The target is a SWIM zinc finger family protein from Halobacteria.

Target sequence: MSPSAHPIEQLEPTQRTLRRAQYEAFEFELVAQGILVRNASHANPEDHEYLVTIEDDLPHSCPCPADEHHRGACKHRVAVAIRTSVLEAARHAQRIRELQTSEVQATANPPSP

Starting minibinder: NRLSKKDRFRLESLIREMDKISYEQFPKNIQEIIIILTKVFPDKILEIANRVLKIANEPNPRSKKSREKLFRLIDEVDQ

Modelled complex:
């Protein structure tokens, strides 16, 4: 049996968290800092929008209370991880922006006379 | 138009087959669409990715309606 490298296993979600991540009506918006995760299942979705950040190719952090106070990844991080098109697009965008930032810093040096 | 004939053909093939491919293959097609478009239009990577992912996250993302949205997206980006 091959060892698993699936991102979900690294996040150690509970079965309840996995079910919520799978079935709740999450919406995603990629931004420069990561992925804004909004939960349209709530009556006030704007009060349940959290920025998930990517580190080491994984959804590493989320500012929601569950991620801060409980063992294992919150449903927002798991929701990103199980939607491979979202995760891969965020990783791709992060790599491109890092390259663009390096180019801007190189051209911001004063020109020689 | 900045999309090559080859890239346009590949993008259209990826979209056209979406109602016929496996559940595992579907997100790989989405990823390839994003990669092709953002390689040609790197300054639009967040716009392109967000528009494609919005369509891919619709309730029936394999439907004719959703595929038509992806075709229109390609045309709009390549103006």
């Amino acid at each position: 049996m091959s060892p698993s490298a699936h991102p979900i296993e690294q996040l150690e979600p509970t079965q309840r968290t996995l079910r919520r991540a799978q079935y709740e009506a999450f919406e995603f918006e990629l931004v420069a800092q990561g992925i804004l995760v909004r939960n349209a299942s709530h009556a006030n979705p704007e009060d349940h929008e959290y920025l998930v950040t990517i580190e080491d190719d994984l959804p590493h952090s989320c500012p929601c209370p569950a991620d801060e106070h409980h063992r294992g990844a919150c449903k927002h991080r798991v929701a990103v991880a199980i939607r491979t098109s979202v995760l891969e697009a965020a990783r791709h965008a992060q790599r491109i922006r890092e390259l663009q930032t390096s180019e801007v810093q190189a051209t911001a040096n004063p020109p020689s006379p | 138009n900045r999309l090559s004939k080859k890239d346009r053909f590949r993008l259209e093939s990826l979209i056209r087959e979406m109602d016929k491919i496996s559940y595992e293959q579907f997100p790989k097609n989405i990823q390839e669409i994003i990669i092709i478009l953002t390689k040609v239009f790197p300054d639009k990577i967040l716009e392109i990715a967000n528009r494609v992912l919005k369509i891919a996250n619709e309730p029936n993302p394999r439907s004719k309606k959703s595929r038509e949205k992806l075709f229109r997206l390609i045309d709009e980006v390549d103006q």

Every structure and effect described here comes from computational prediction, and none has been confirmed by experiment.

What does I45V do in the binder's third helix?

Prediction: The edit is expected to enhance affinity over the starting design. I45 lies against H92, A93 and I96 on a target helix. Valine, one carbon smaller, keeps A93 and I96 and lets go of H92. The contacts alone do not explain why this helps. This variant becomes the reference, the best design so far, on which further edits are made.

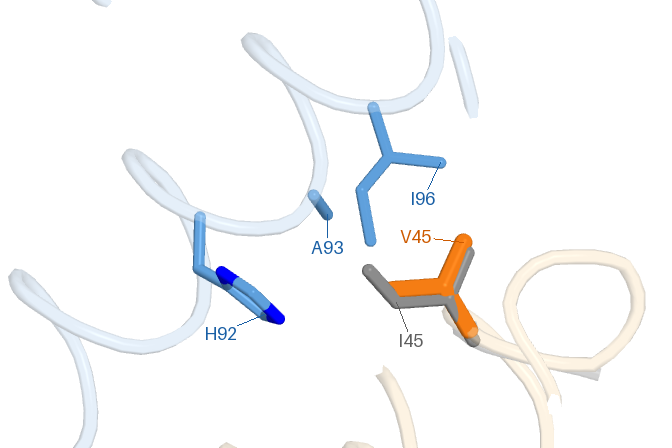
I45V beside target H92, A93 and I96, with the old side chain in gray, the new one in orange and target residues in blue. Here and below, any dashes link polar atoms that lie close in one sampled model; the description keeps to bonds found in a majority of the models.

How does A49V, one turn along the same helix, fare?

Prediction: Predicted affinity falls sharply. A49 only grazes target L30 and A89, and with valine there the binder can no longer be placed reliably on the target. The gap may be too narrow for a branched side chain, though that is an inference. Alanine stays.

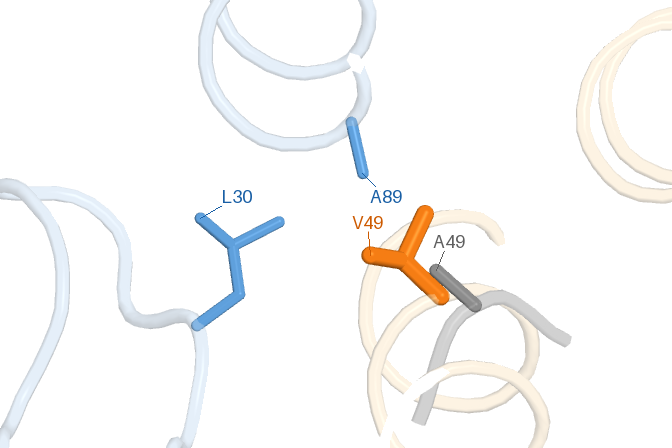
A49V with target L30 and A89.

What happens when I30A in the second helix is paired with V45M?

Prediction: The pair brings a large predicted loss. Binder I30 rests on target S85, whereas alanine makes no lasting contact. M45 covers target A93 and I96 as valine does, and binder I34 picks up target H92. The missing contact at S85 is the likelier cause, but this round cannot separate the edits, and neither is kept.

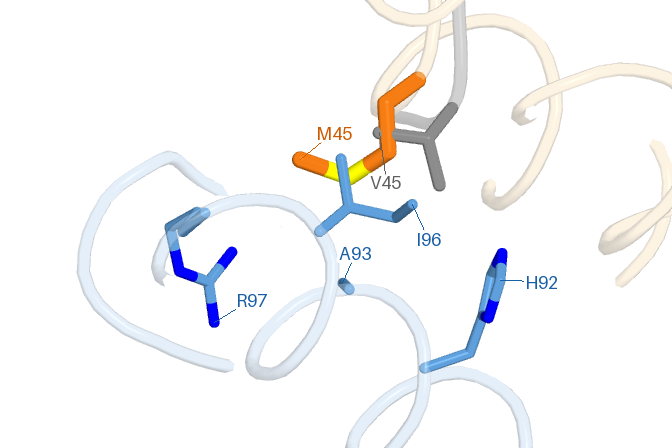
V45M with target H92, A93, I96 and R97.

What about I35Y and K39N, both in the second helix?

Prediction: Predicted affinity rises. Binder I35 only brushes target H92, while tyrosine lies against it and hydrogen bonds to target E88. At position 39, a lysine with no stable partner gives way to an asparagine that hydrogen bonds to H92. Histidine offers both a flat face for packing and ring nitrogens for hydrogen bonding, so either edit could contribute. Both enter the reference.

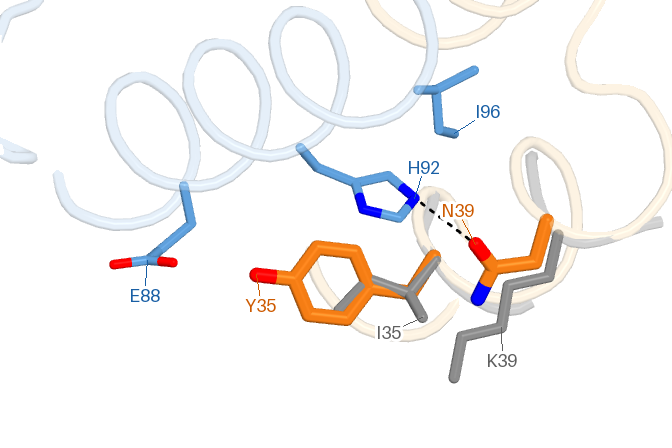
I35Y and K39N with target E88, H92 and I96.

Where do Q31A and Y35K take the second helix?

Prediction: Together they give a predicted gain. A31 sits against target E88, as glutamine did. K35 keeps the contact with target H92 but gives up tyrosine's hydrogen bond to E88. Nearby, binder P27 now meets target T84 and S85, and binder I30 settles onto S85 again. Alanine is small and favors helices, so it may let this end of the helix seat better, while lysine's charge may suit the acidic E88. Both edits are carried forward.

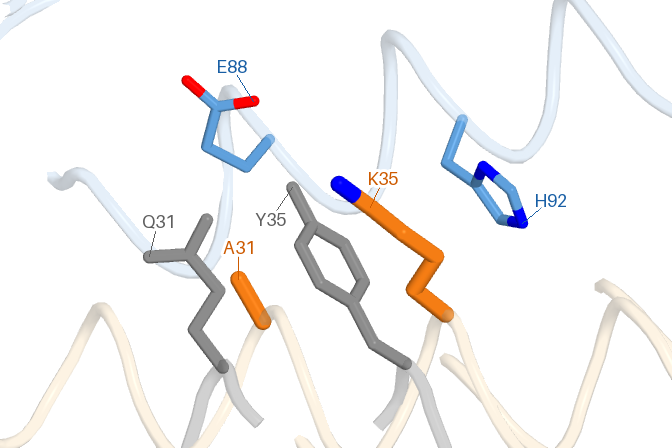
Y35K and Q31A with target E88 and H92.

What comes of putting aromatic rings in the third helix with V45F and L46F?

Prediction: These edits are expected to reduce affinity. F45 adds target L30 and H92 to valine's partners, and F46 covers target L30, V31 and A32 just as leucine does. Binder N57 also gains a hydrogen bond to the backbone of target F26. However, binder P27, I34 and K35 lose their respective contacts with target S85, A89 and H92, which suggests that the added bulk lifts the second helix away. The reference stands.

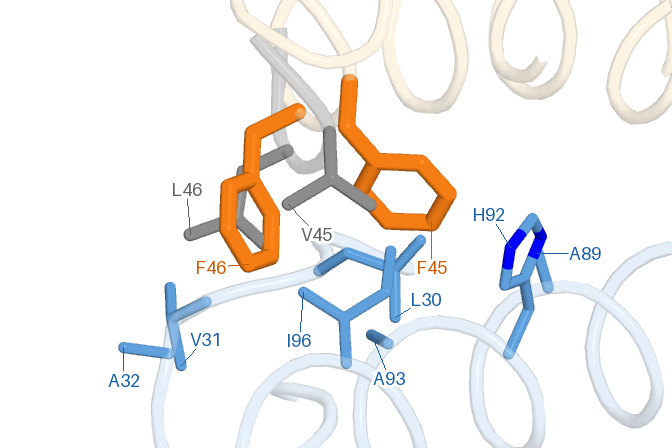
L46F and V45F with target L30, V31, A32, A89, H92, A93 and I96.

How does the binder respond to N39W and N50K, one on each contacting helix?

Prediction: Predicted affinity drops steeply. In the reference, N39 hydrogen bonds to target H92, and N50 both touches target L30 and hydrogen bonds to its backbone. The variant has no dependable modelled arrangement, so its contacts cannot be read. Removing either small amide could be responsible, and both asparagines are retained.

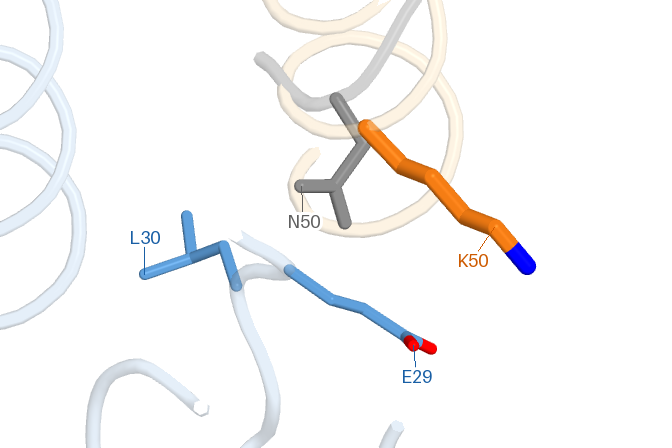
N50K with target E29 and L30.

What is the effect of I34R with N39G in the second helix?

Prediction: A large predicted loss follows. R34 keeps isoleucine's contact with target A89, leans on H92, and hydrogen bonds to H92 and the backbone of E88. Binder T38 also packs against H92. Yet glycine gives up the hydrogen bond at position 39, and binder P27 and I30 leave target S85 as A31 leaves E88. A long arginine may displace the helix, and glycine may loosen it. Despite the new hydrogen bonds, the pair is dropped.

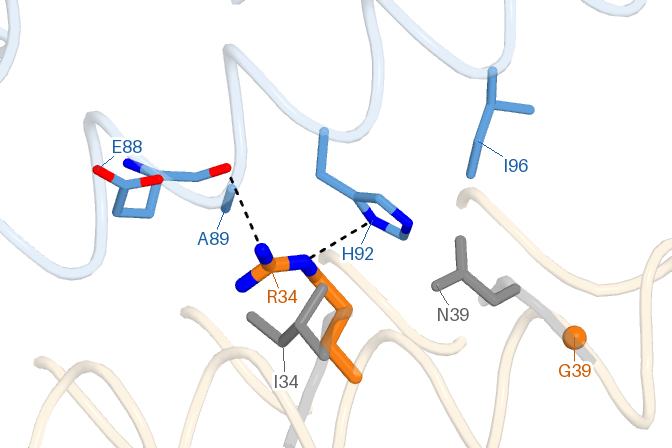
I34R and N39G with target E88, A89, H92 and I96.

Does L53V, farther along the third helix, make a difference?

Prediction: It is expected to reduce affinity greatly. L53 spans target L30 on a strand and S85 and V86 on a helix. Valine reaches only V86, and binder P27 slips off S85 too. Both side chains are hydrophobic, so the likely issue is reach: leucine is long enough to bridge these parts of the target. L53 remains.

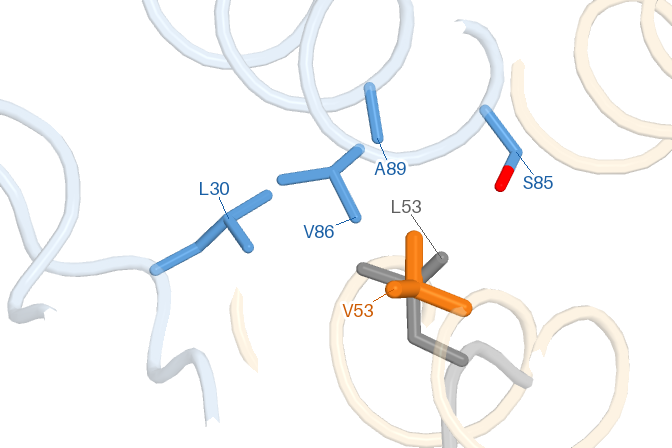
L53V with target L30, S85, V86 and A89.

What if N39Q lengthens the second helix's asparagine by one carbon?

Prediction: Predicted affinity falls. Glutamine carries the same amide group, but it merely skims target H92 and the hydrogen bond disappears. Hydrogen bonds depend on distance and angle, and the shorter side chain appears to position the amide better. The reference keeps N39.

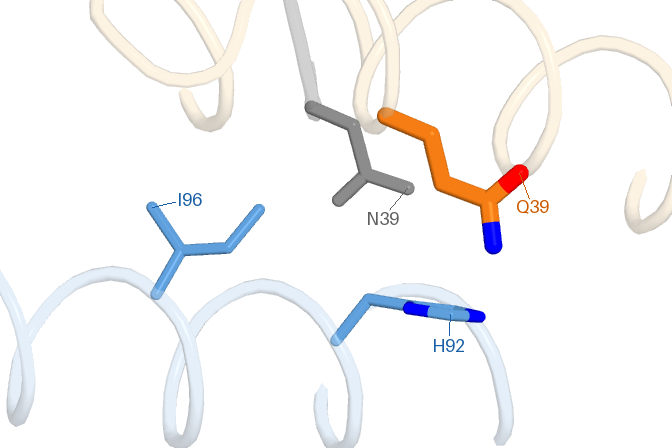
N39Q with target H92 and I96.

How do K35Q and D43L, the latter in the loop between the contacting helices, compare with the reference?

Prediction: Expected affinity is about the same. Q35 rests on target H92 as lysine does, and position 43 hardly reaches target Q100 with either aspartate or leucine. Neither charge looks essential, although opposing effects could cancel. The edits are not adopted.

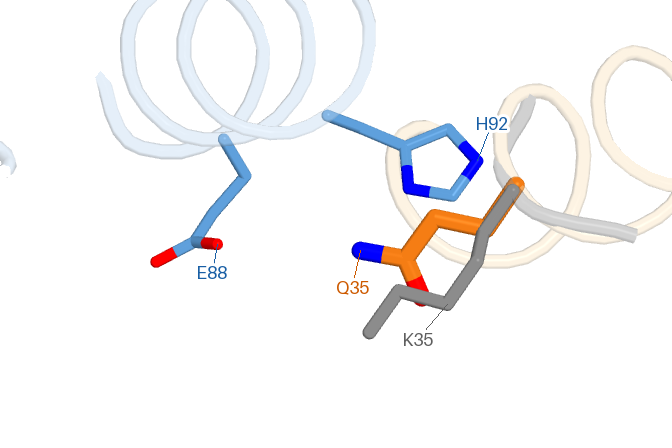
K35Q with target E88 and H92.

What follows from T38W and N39Q, side by side in the second helix?

Prediction: The result is a large predicted loss. Tryptophan spreads over target L30, A89, H92, A93 and I96, but the hydrogen bonds from T38 and N39 to H92 are gone. Binder I34, K35 and V45 also lose target A89, H92 and A93, respectively. N39Q alone costs less, so tryptophan seems to add to the damage, perhaps by wedging its neighbors off the surface. Neither edit is kept.

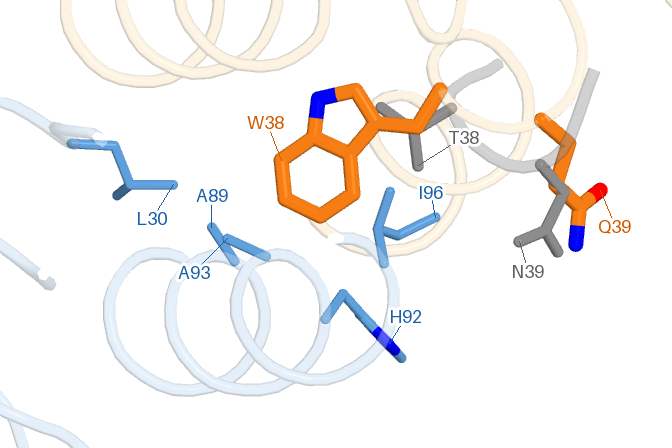
T38W and N39Q with target L30, A89, H92, A93 and I96.

And if T38M is combined with V45S?

Prediction: Predicted affinity holds roughly level. M38 trades threonine's hydrogen bond for packing against target H92, A93 and I96. The small, polar S45 leaves A93 and scarcely meets I96, and binder P27 loses target S85. Methionine may be covering the hydrophobic patch that valine vacates. The reference is unchanged.

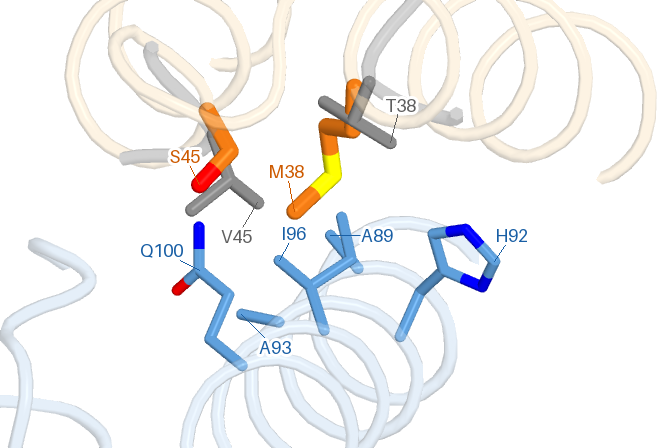
T38M and V45S with target A89, H92, A93, I96 and Q100.

What does N50K do on its own?

Prediction: This edit is expected to reduce affinity sharply. Lysine loses both the packing against target L30 and the hydrogen bond to its backbone, and finds no other steady partner. A strand backbone offers a fixed bonding geometry, which a short amide probably matches better than a long, flexible, charged chain. This edit could by itself account for the earlier result with N39W. N50 stays.

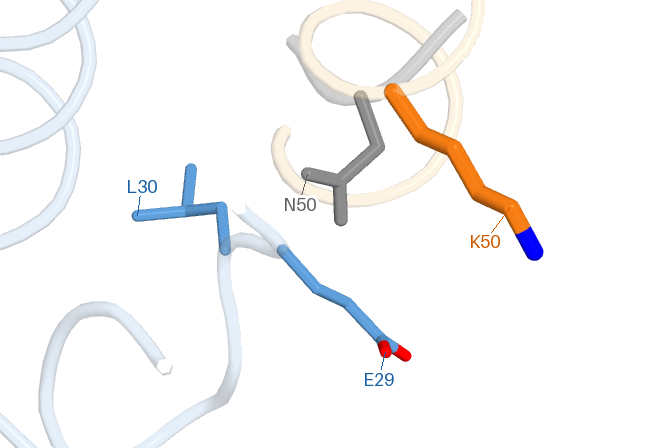
N50K with target E29 and L30.

How does the design fare with branched hydrophobic residues from K35V and D43I?

Prediction: There is no clear predicted gain or loss. V35 still contacts target H92, and I43 remains at the fringe of target Q100. As in the round with glutamine and leucine, these positions seem tolerant of quite different chemistry. The reference keeps K35 and D43.

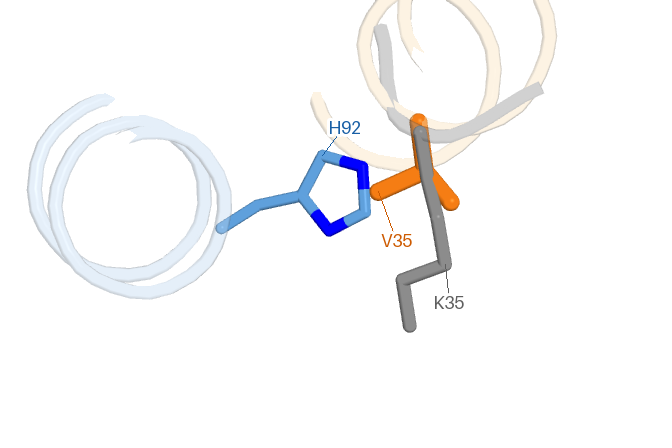
K35V with target H92.

What happens with isoleucine at two sites, through K35I and N50I?

Prediction: Predicted affinity falls a long way. The reference has K35 against target H92 and N50 bonded to the target L30 backbone, but the variant yields no trustworthy complex to compare. Since position 35 accepts several side chains, suspicion falls on N50I, whose side chain cannot form a hydrogen bond. Both edits are set aside.

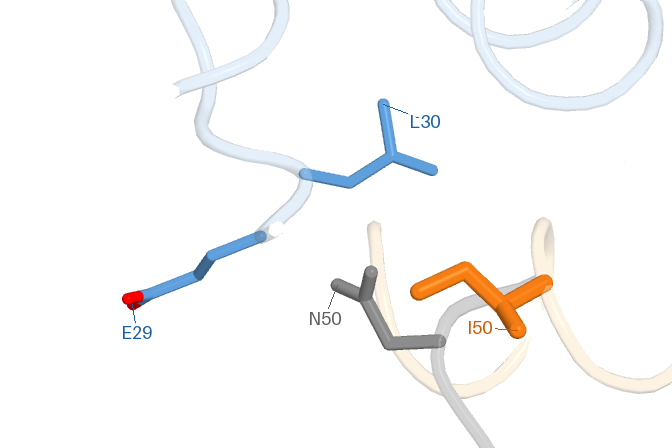
N50I with target E29 and L30.

What do the neighboring edits V45M and L46I do in the third helix?

Prediction: They leave expected affinity essentially unchanged. M45 holds target A93 and I96, while I46 keeps target L30 and V31 and releases A32. Methionine's acceptance here strengthens the inference that I30A drove the predicted loss when paired with V45M. The reference stays as it is.

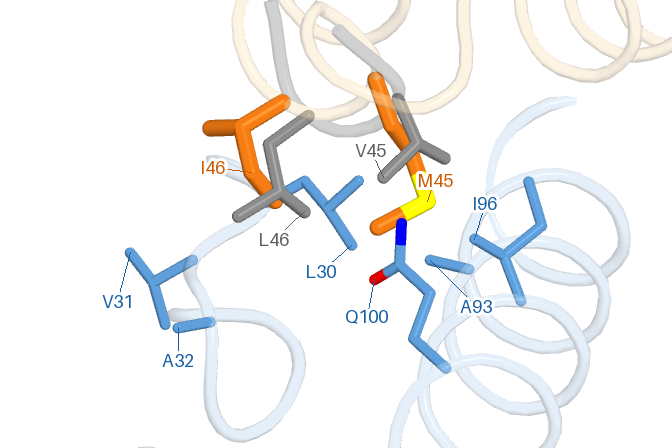
L46I and V45M with target L30, V31, A32, A93, I96 and Q100.

The best design overall is the reference from round five, carrying Q31A, I35K, K39N and I45V relative to the start. Its predicted affinity is far higher than the starting design's, and its interface is modelled with confidence.

Final sequence: NRLSKKDRFRLESLIREMDKISYEQFPKNIAEIIKILTNVFPDKVLEIANRVLKIANEPNPRSKKSREKLFRLIDEVDQ

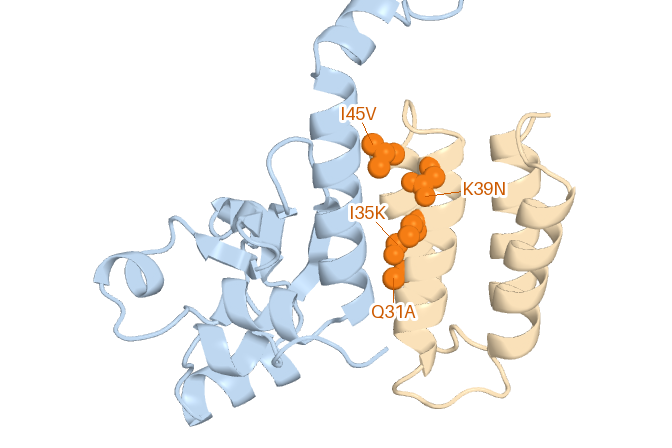
The final complex, with the target in pale blue, the binder in pale orange and side chains that differ from the start as orange spheres.

Against this target, the predictions favor two binder helices with closely fitted side chains. On the third helix, they call for asparagine at 50 to bond with the target L30 backbone, leucine at 53 to bridge target L30, S85 and V86, and a small alanine at 49. Moderately sized hydrophobic residues suit position 45, over target A93 and I96, and position 46, over target L30 and V31.

On the second helix, the favored design sets P27 and I30 against target S85, A31 against E88 and I34 against A89, while the short, polar T38 and N39 hydrogen bond to target H92. Methionine at 38 is a comparable option when paired with serine at 45. Position 35 and loop position 43 allow the most freedom.

The predictions argue against replacing N50, shortening L53, enlarging A49 or lengthening N39. With less certainty, because the edits come in pairs, they also disfavor trimming I30, arginine at 34 alongside glycine at 39, and large aromatic rings at 38, 45 and 46. Bulky side chains there make new contacts of their own, but the modelled binder does better when both helices stay seated on the target.